# Minibinder design against a Paenibacillus larvae DUF2642 domain-containing protein

Target sequence: MRPLTNHQDESCLQEEIKRPGGGIQLGLFLRWGFGRLSWGKRLRRLEHKVDKLEKDLLRVTGQVADLTVRADALEGHLRQIAEILRTKGGRAVVFQTTGGEIAGIVIEVGEDYVKLSEPTGDLVLIPLQNILTFSDEE

Starting binder: SFLARDVNGNLVDLDKGPFILRPNDRRLEVYIGGHRVVVPITPEDKEMLLRQKTVREIRRAMIEIVRRAQQ

All structures and outcomes here are model predictions, not experimental results.

## 1. V55L

My guess from the model is that V55L weakens binding, so the starting design remains the template. In the binder's second helix, leucine keeps valine's backbone hydrogen bond to target Asp112 and its packing against Asp112 and Pro127. Binder Pro18 gains contact with target Asn130, but binder Phe19 leaves Pro127, suggesting that the longer side chain disturbs the local fit.

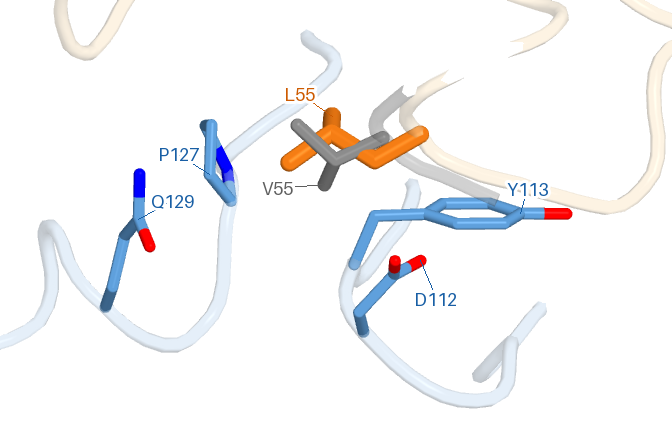
V55L, with the old side chain in gray, the new in orange, and target Asp112, Tyr113, Pro127 and Gln129 in blue. Each close-up shows one of several predicted models, with close polar atoms joined by dashes; the text counts only contacts that most of the models share.

## 2. I20V

I20V is evaluated for binding, and the predicted call is strongly unfavorable. Ile20, on the binder's third strand, rests against target Ile102. The valine candidate cannot be placed reliably on the target. Valine is just one carbon smaller, so this hydrophobic contact may need isoleucine's full reach.

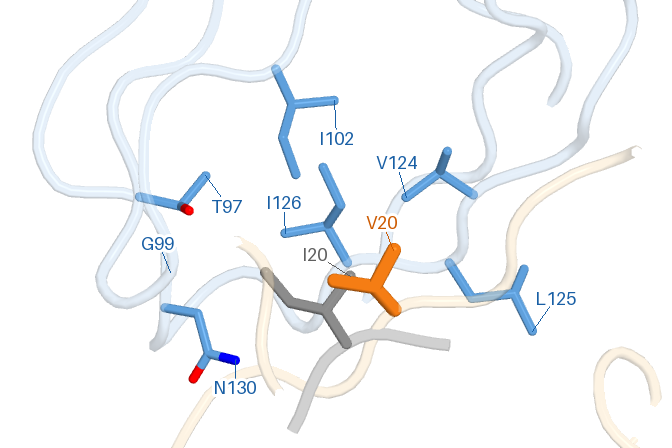
I20V overlaid on the template's pose, near target Thr97, Ile102, Val124 and Ile126.

## 3. L21I

The L21I candidate keeps about the template's predicted strength and is not adopted. Either residue at this third-strand position pairs its backbone with target Leu125 and packs against it, although binder Pro23 loses contact with target Leu123. A similarly sized hydrophobic side chain appears sufficient.

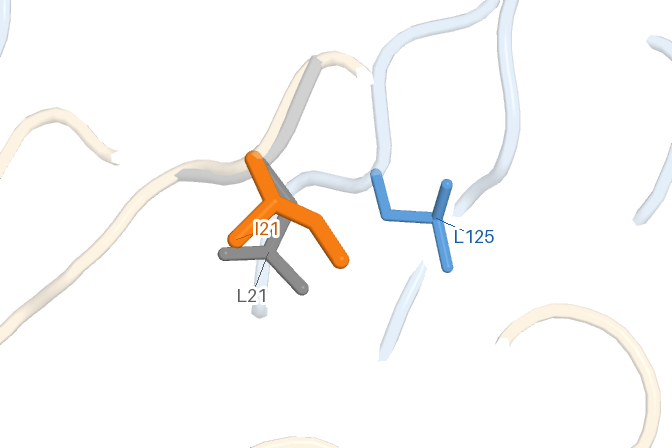
L21I beside target Leu125.

## 4. L21I and I58Y

I expect L21I with I58Y to leave binding about unchanged, so the template stays. Binder Ile21 preserves the strand pairing. In the second helix, Tyr58 keeps isoleucine's contact with target Tyr113, reaches Leu125 and hydrogen-bonds to Lys115. Binder Leu50 meanwhile trades its packing on those last two residues for a backbone hydrogen bond to Lys115, so gains and losses may cancel.

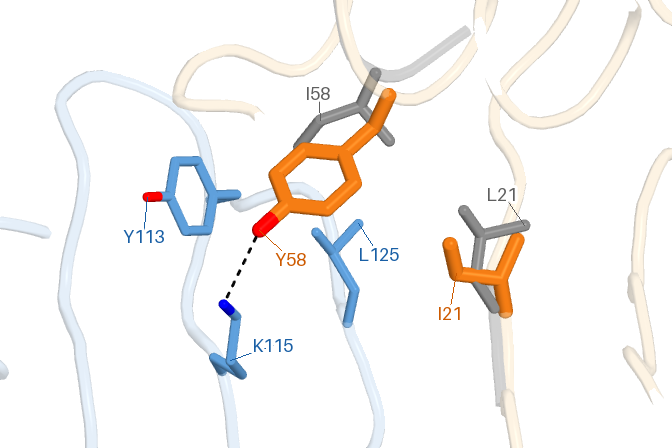
L21I and I58Y with target Tyr113, Lys115 and Leu125.

## 5. L49R

For L49R, the predicted call is strongly unfavorable. Leu49, in the binder's first helix, only grazes target Leu125, yet arginine leaves the complex without a dependable pose. So slight a contact explains little; the charge may instead disrupt the binder's own packing.

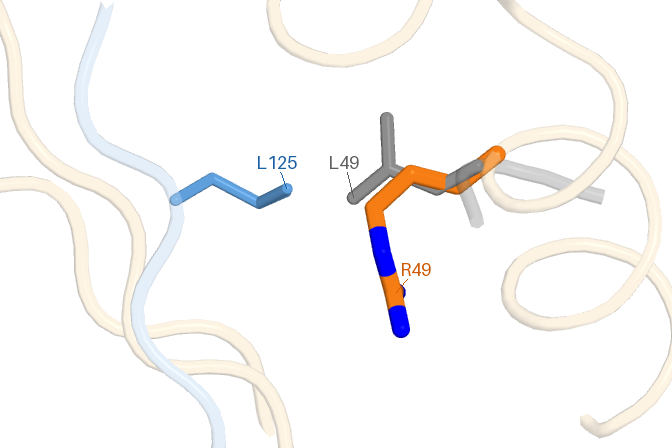
L49R near target Leu125.

## 6. Q52M

The Q52M candidate loses predicted strength against the template. Gln52, in the loop between the binder's helices, makes a backbone hydrogen bond with target Tyr113, whereas methionine merely brushes that residue. Losing this polar link plausibly loosens the loop's hold.

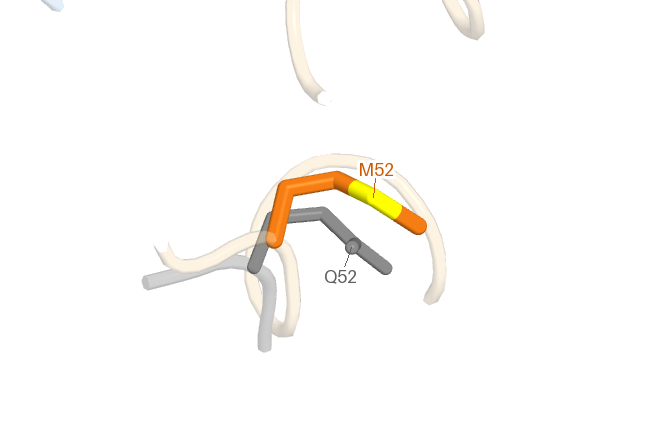
Q52M, with no target residue close enough to be drawn.

## 7. Q52L and K53V

My prediction is that Q52L with K53V greatly weakens binding. In the template's loop, Gln52 bonds to target Tyr113, while Lys53 lightly touches Tyr113 and the acidic Glu108, Glu111 and Asp112. The candidate has no trustworthy pose. Hydrophobic residues may suit this polar patch poorly, but the two replacements cannot be separated here.

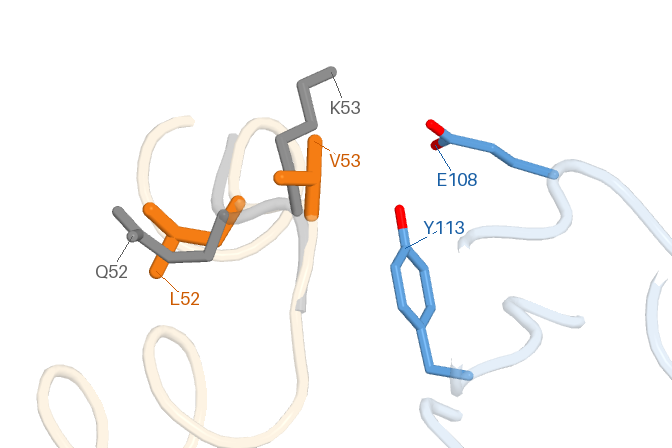
Q52L and K53V near target Glu108 and Tyr113.

## 8. V55P

The computed call on V55P is strongly unfavorable, and no convincing complex emerges. Binder Val55 packs against target Asp112 and Pro127 and makes a backbone hydrogen bond to Asp112. Proline has no amide hydrogen and restricts the backbone, so it could break that bond or distort the second helix.

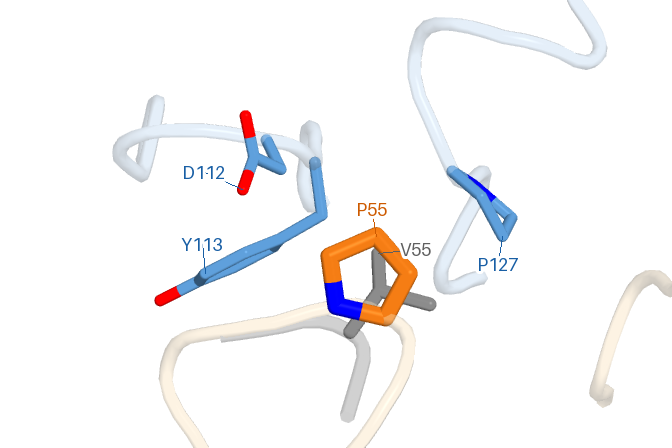
V55P with target Asp112, Tyr113 and Pro127.

## 9. L21A and I58N

The candidate carrying L21A and I58N loses much of the template's predicted strength, and its placement is uncertain. Binder Leu21 ordinarily packs against target Leu125, and binder Ile58 against target Tyr113. Small alanine and polar asparagine both reduce hydrophobic cover, a likely cause, though either could be responsible.

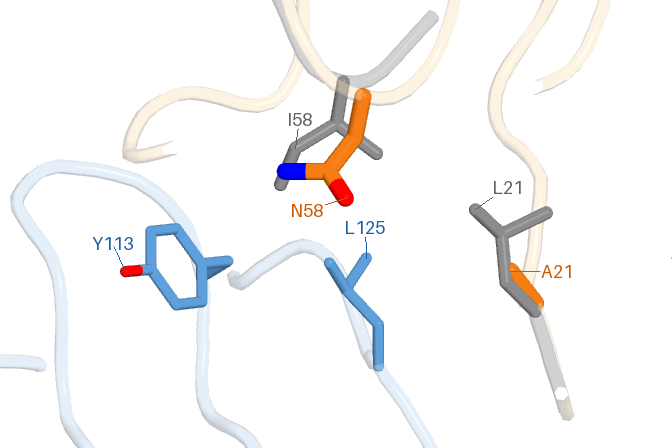
L21A and I58N near target Tyr113 and Leu125.

## 10. L50F

I expect L50F to weaken binding sharply. Leu50, in the binder's first helix, packs against target Lys115, Leu123 and Leu125. Phenylalanine keeps these partners and adds a backbone hydrogen bond to Lys115, but binder Pro23 comes off Leu123. The contacts hardly explain so large a loss, though the rigid ring may crowd the neighboring strand.

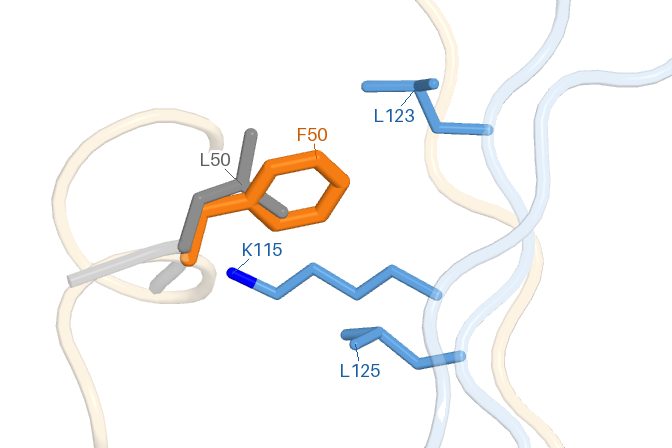
L50F against target Lys115, Leu123 and Leu125.

## 11. L49E and L50A

L49E and L50A are evaluated together, and the predicted call is strongly unfavorable. In the first helix, Glu49 grazes target Leu125 as leucine does, while Ala50 gives up leucine's packing and only skims target Lys115. Binder Leu21 stops packing on Leu125 as binder Ile58 reaches it. Lost hydrophobic contact is a plausible cause, but the new charge may also contribute.

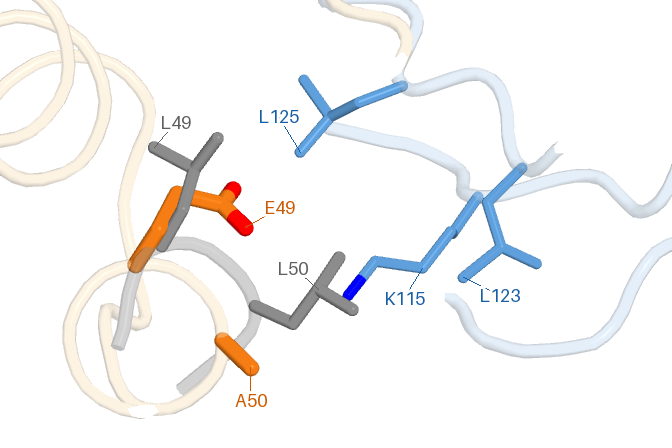
L49E and L50A with target Lys115, Leu123 and Leu125.

## 12. Q52L

The Q52L candidate falls far below the template in predicted strength. Like methionine, leucine in this loop loses the hydrogen bond to target Tyr113 and retains only a faint touch. This replacement could therefore account for the loss in candidate 7 without K53V, although the contacts do not show why leucine fares worse than methionine.

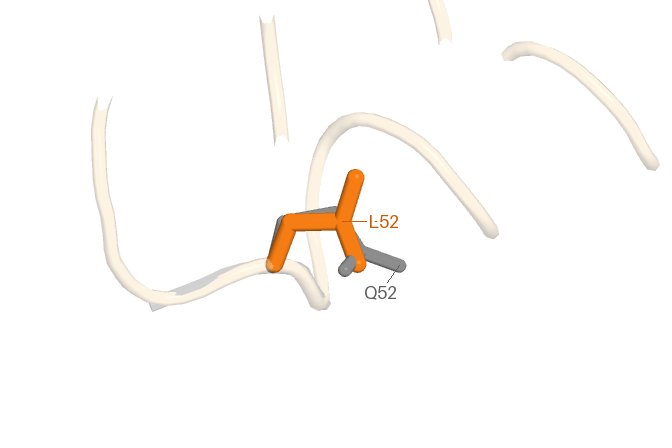
Q52L, with no target residue within drawing range.

## 13. L50E

My prediction is that L50E greatly weakens binding. Binder Glu50 still packs against target Leu123 but loses Lys115 and Leu125, and no salt bridge to the lysine appears. Together with the phenylalanine and alanine candidates, this suggests a site that needs both leucine's hydrophobicity and its shape.

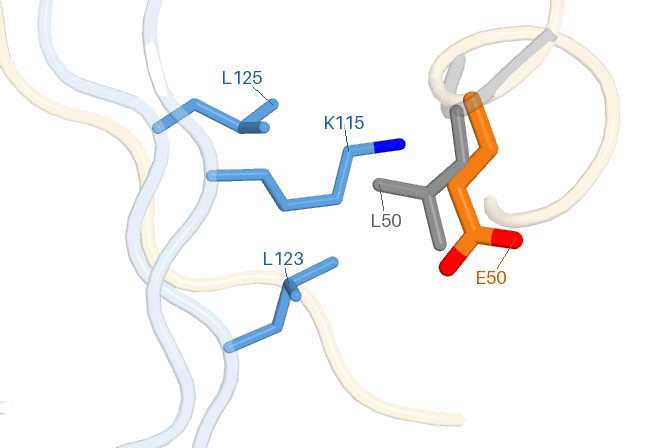
L50E beside target Lys115, Leu123 and Leu125.

## 14. M48F

For M48F, the predicted call is favorable, and this candidate becomes the template. Neither methionine nor phenylalanine at this first-helix position touches the target consistently, so direct contacts do not explain the gain. The ring may improve packing within the binder and steady its binding face.

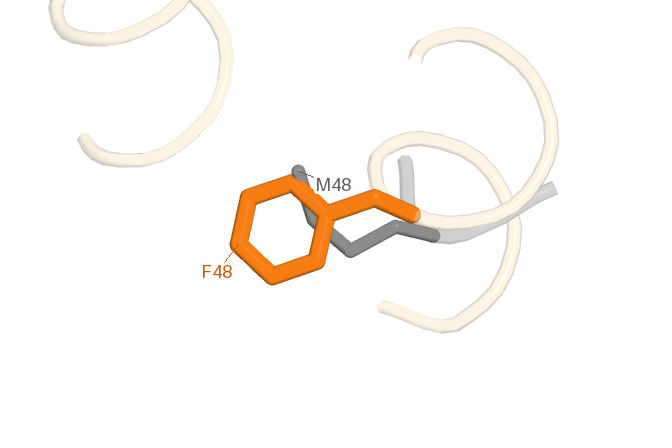
M48F, with no target residue near enough to appear.

## 15. L50W and I58K

Adding L50W and I58K costs much of the new template's predicted strength. Binder Trp50 retains leucine's partners, target Lys115, Leu123 and Leu125, and binder Lys58 packs against target Tyr113 and Leu125. On the binder's strand, however, Ile20 loses target Ile126 and Pro23 loses Leu123. Crowding would echo L50F, but a lysine against nonpolar surface could also be costly.

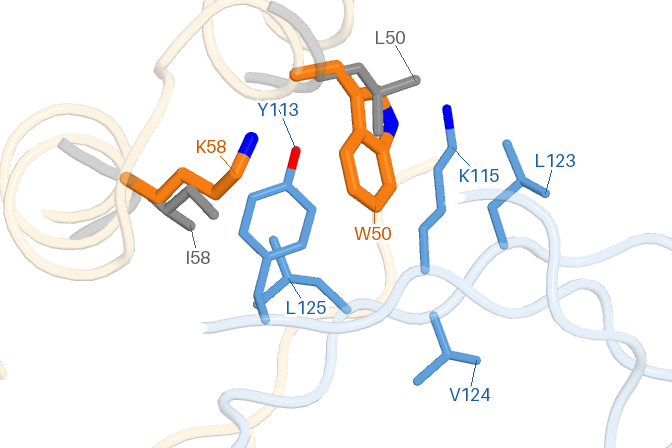
L50W and I58K with target Tyr113, Lys115, Leu123, Val124 and Leu125.

## 16. L3R and P23F

I expect L3R with P23F to strengthen binding, and both join M48F in the template. Binder position 3, in a loop, has no lasting target contact before or after. On the third strand, Pro23 simply packs against target Leu123, whereas Phe23 also pairs with its backbone and covers Leu125, which binder Leu50 releases. Binder Arg22 gains packing on target Glu118 and Asp122, and binder Asn24 hydrogen-bonds to Asp122.

Replacing proline frees a backbone amide, which probably extends the strand pairing. P23F is thus the likelier contributor, though it is never tested alone.

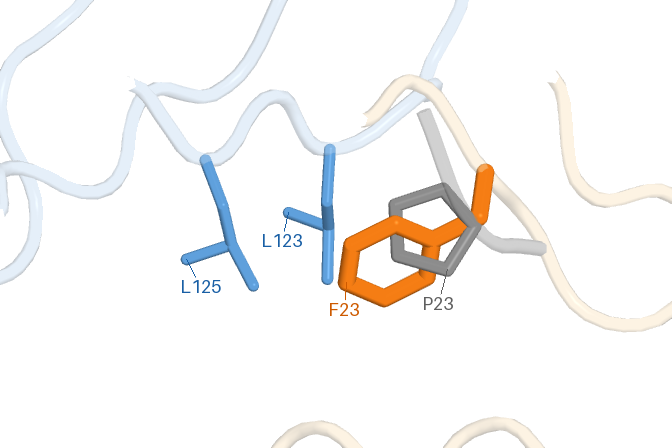
P23F against target Leu123 and Leu125.

## 17. F19E

The computed call on F19E is neutral, and the template stays. On the third strand, glutamate keeps the backbone hydrogen bond to target Asn130 but packs against Thr98 and Gly99 instead of Pro127. Binder Pro18 gains a backbone bond to Asn130, while binder Ile20 exchanges target Thr97 and Ile126 for Gly99. This end of the strand seems able to accommodate a charge by rearranging.

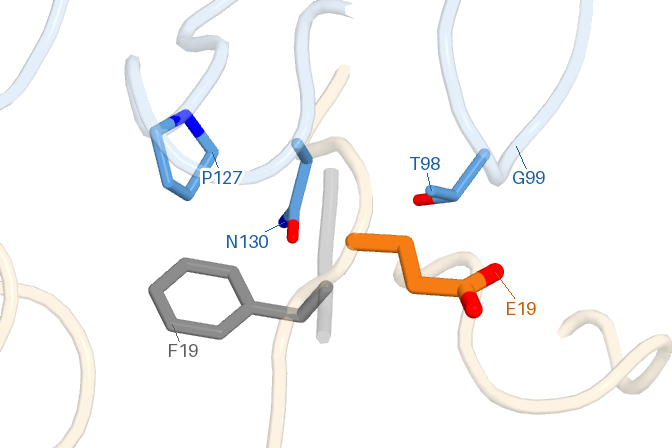
F19E with target Thr98, Gly99, Pro127 and Asn130.

## 18. L21I and R27Y

The candidate with L21I and R27Y keeps about the template's predicted strength and is not adopted. Binder Ile21 again preserves pairing and packing with target Leu125. On the binder's fourth strand, Tyr27 makes a hydrogen bond to target Asp122 in place of arginine's salt bridge, suggesting that an uncharged donor can serve.

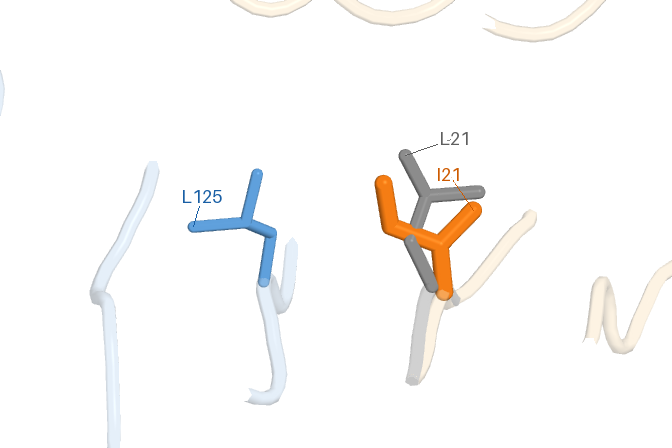
L21I next to target Leu125.

## 19. F19W and I58L

My guess from the model is that F19W with I58L leaves binding about unchanged, so neither is retained. Binder Trp19 keeps phenylalanine's packing on target Pro127 and its backbone bond to Asn130. Binder Leu58 covers target Tyr113 and Leu125 as isoleucine does, and binder Pro18 picks up target Thr98. Both replacements conserve side-chain character, which fits the similar outcome.

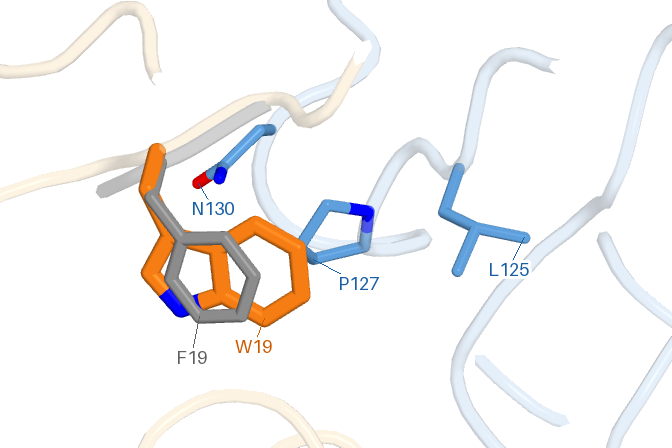
F19W with target Leu125, Pro127 and Asn130.

## The resulting design

The best design is candidate 16, carrying L3R, P23F and M48F. It is predicted to bind far better than the start, with a confidently modelled interface.

Final sequence: SFRARDVNGNLVDLDKGPFILRFNDRRLEVYIGGHRVVVPITPEDKEFLLRQKTVREIRRAMIEIVRRAQQ

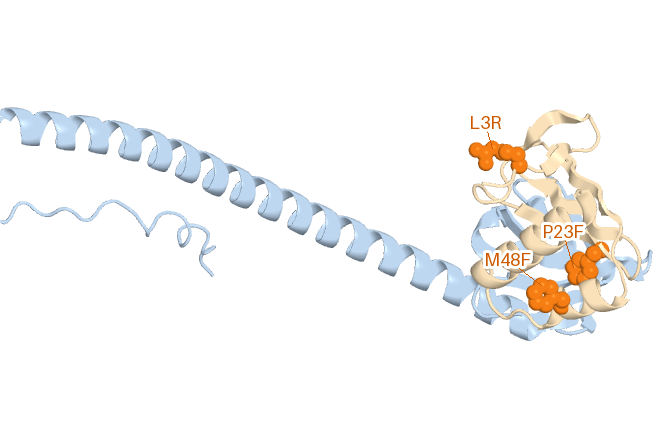
The final complex, with the target in pale blue, the binder in pale orange and the side chains that differ from the start as orange spheres.

## What the target wants

The predictions favor a binder strand that pairs with target Leu123 and Leu125 through positions 23 and 21. They prefer phenylalanine to proline at 23, seen only alongside L3R, and accept leucine or isoleucine at 21. Binder Ile20 is best kept against target Thr97, Ile102 and Ile126. Binder Arg22, Asn24 and Arg27 supply polar partners for target Glu118 and Asp122, with tyrosine tolerated at 27. Position 19 accepts aromatic or acidic side chains while holding its backbone bond to target Asn130.

In the binder's helical region, the predictions favor Leu50 against target Lys115 and Leu123, Gln52 near Tyr113, and Val55 against Asp112 and Pro127. Isoleucine, leucine or tyrosine at 58 can cover target Tyr113 and Leu125, and Phe48 appears to help indirectly.

They argue against shortening binder Ile20, resizing or charging Leu50, making Gln52 hydrophobic, and putting leucine or proline at 55. Charge at 49 also looks risky, as do alanine at 21 and asparagine or lysine at 58, though of these only L49R is tested alone.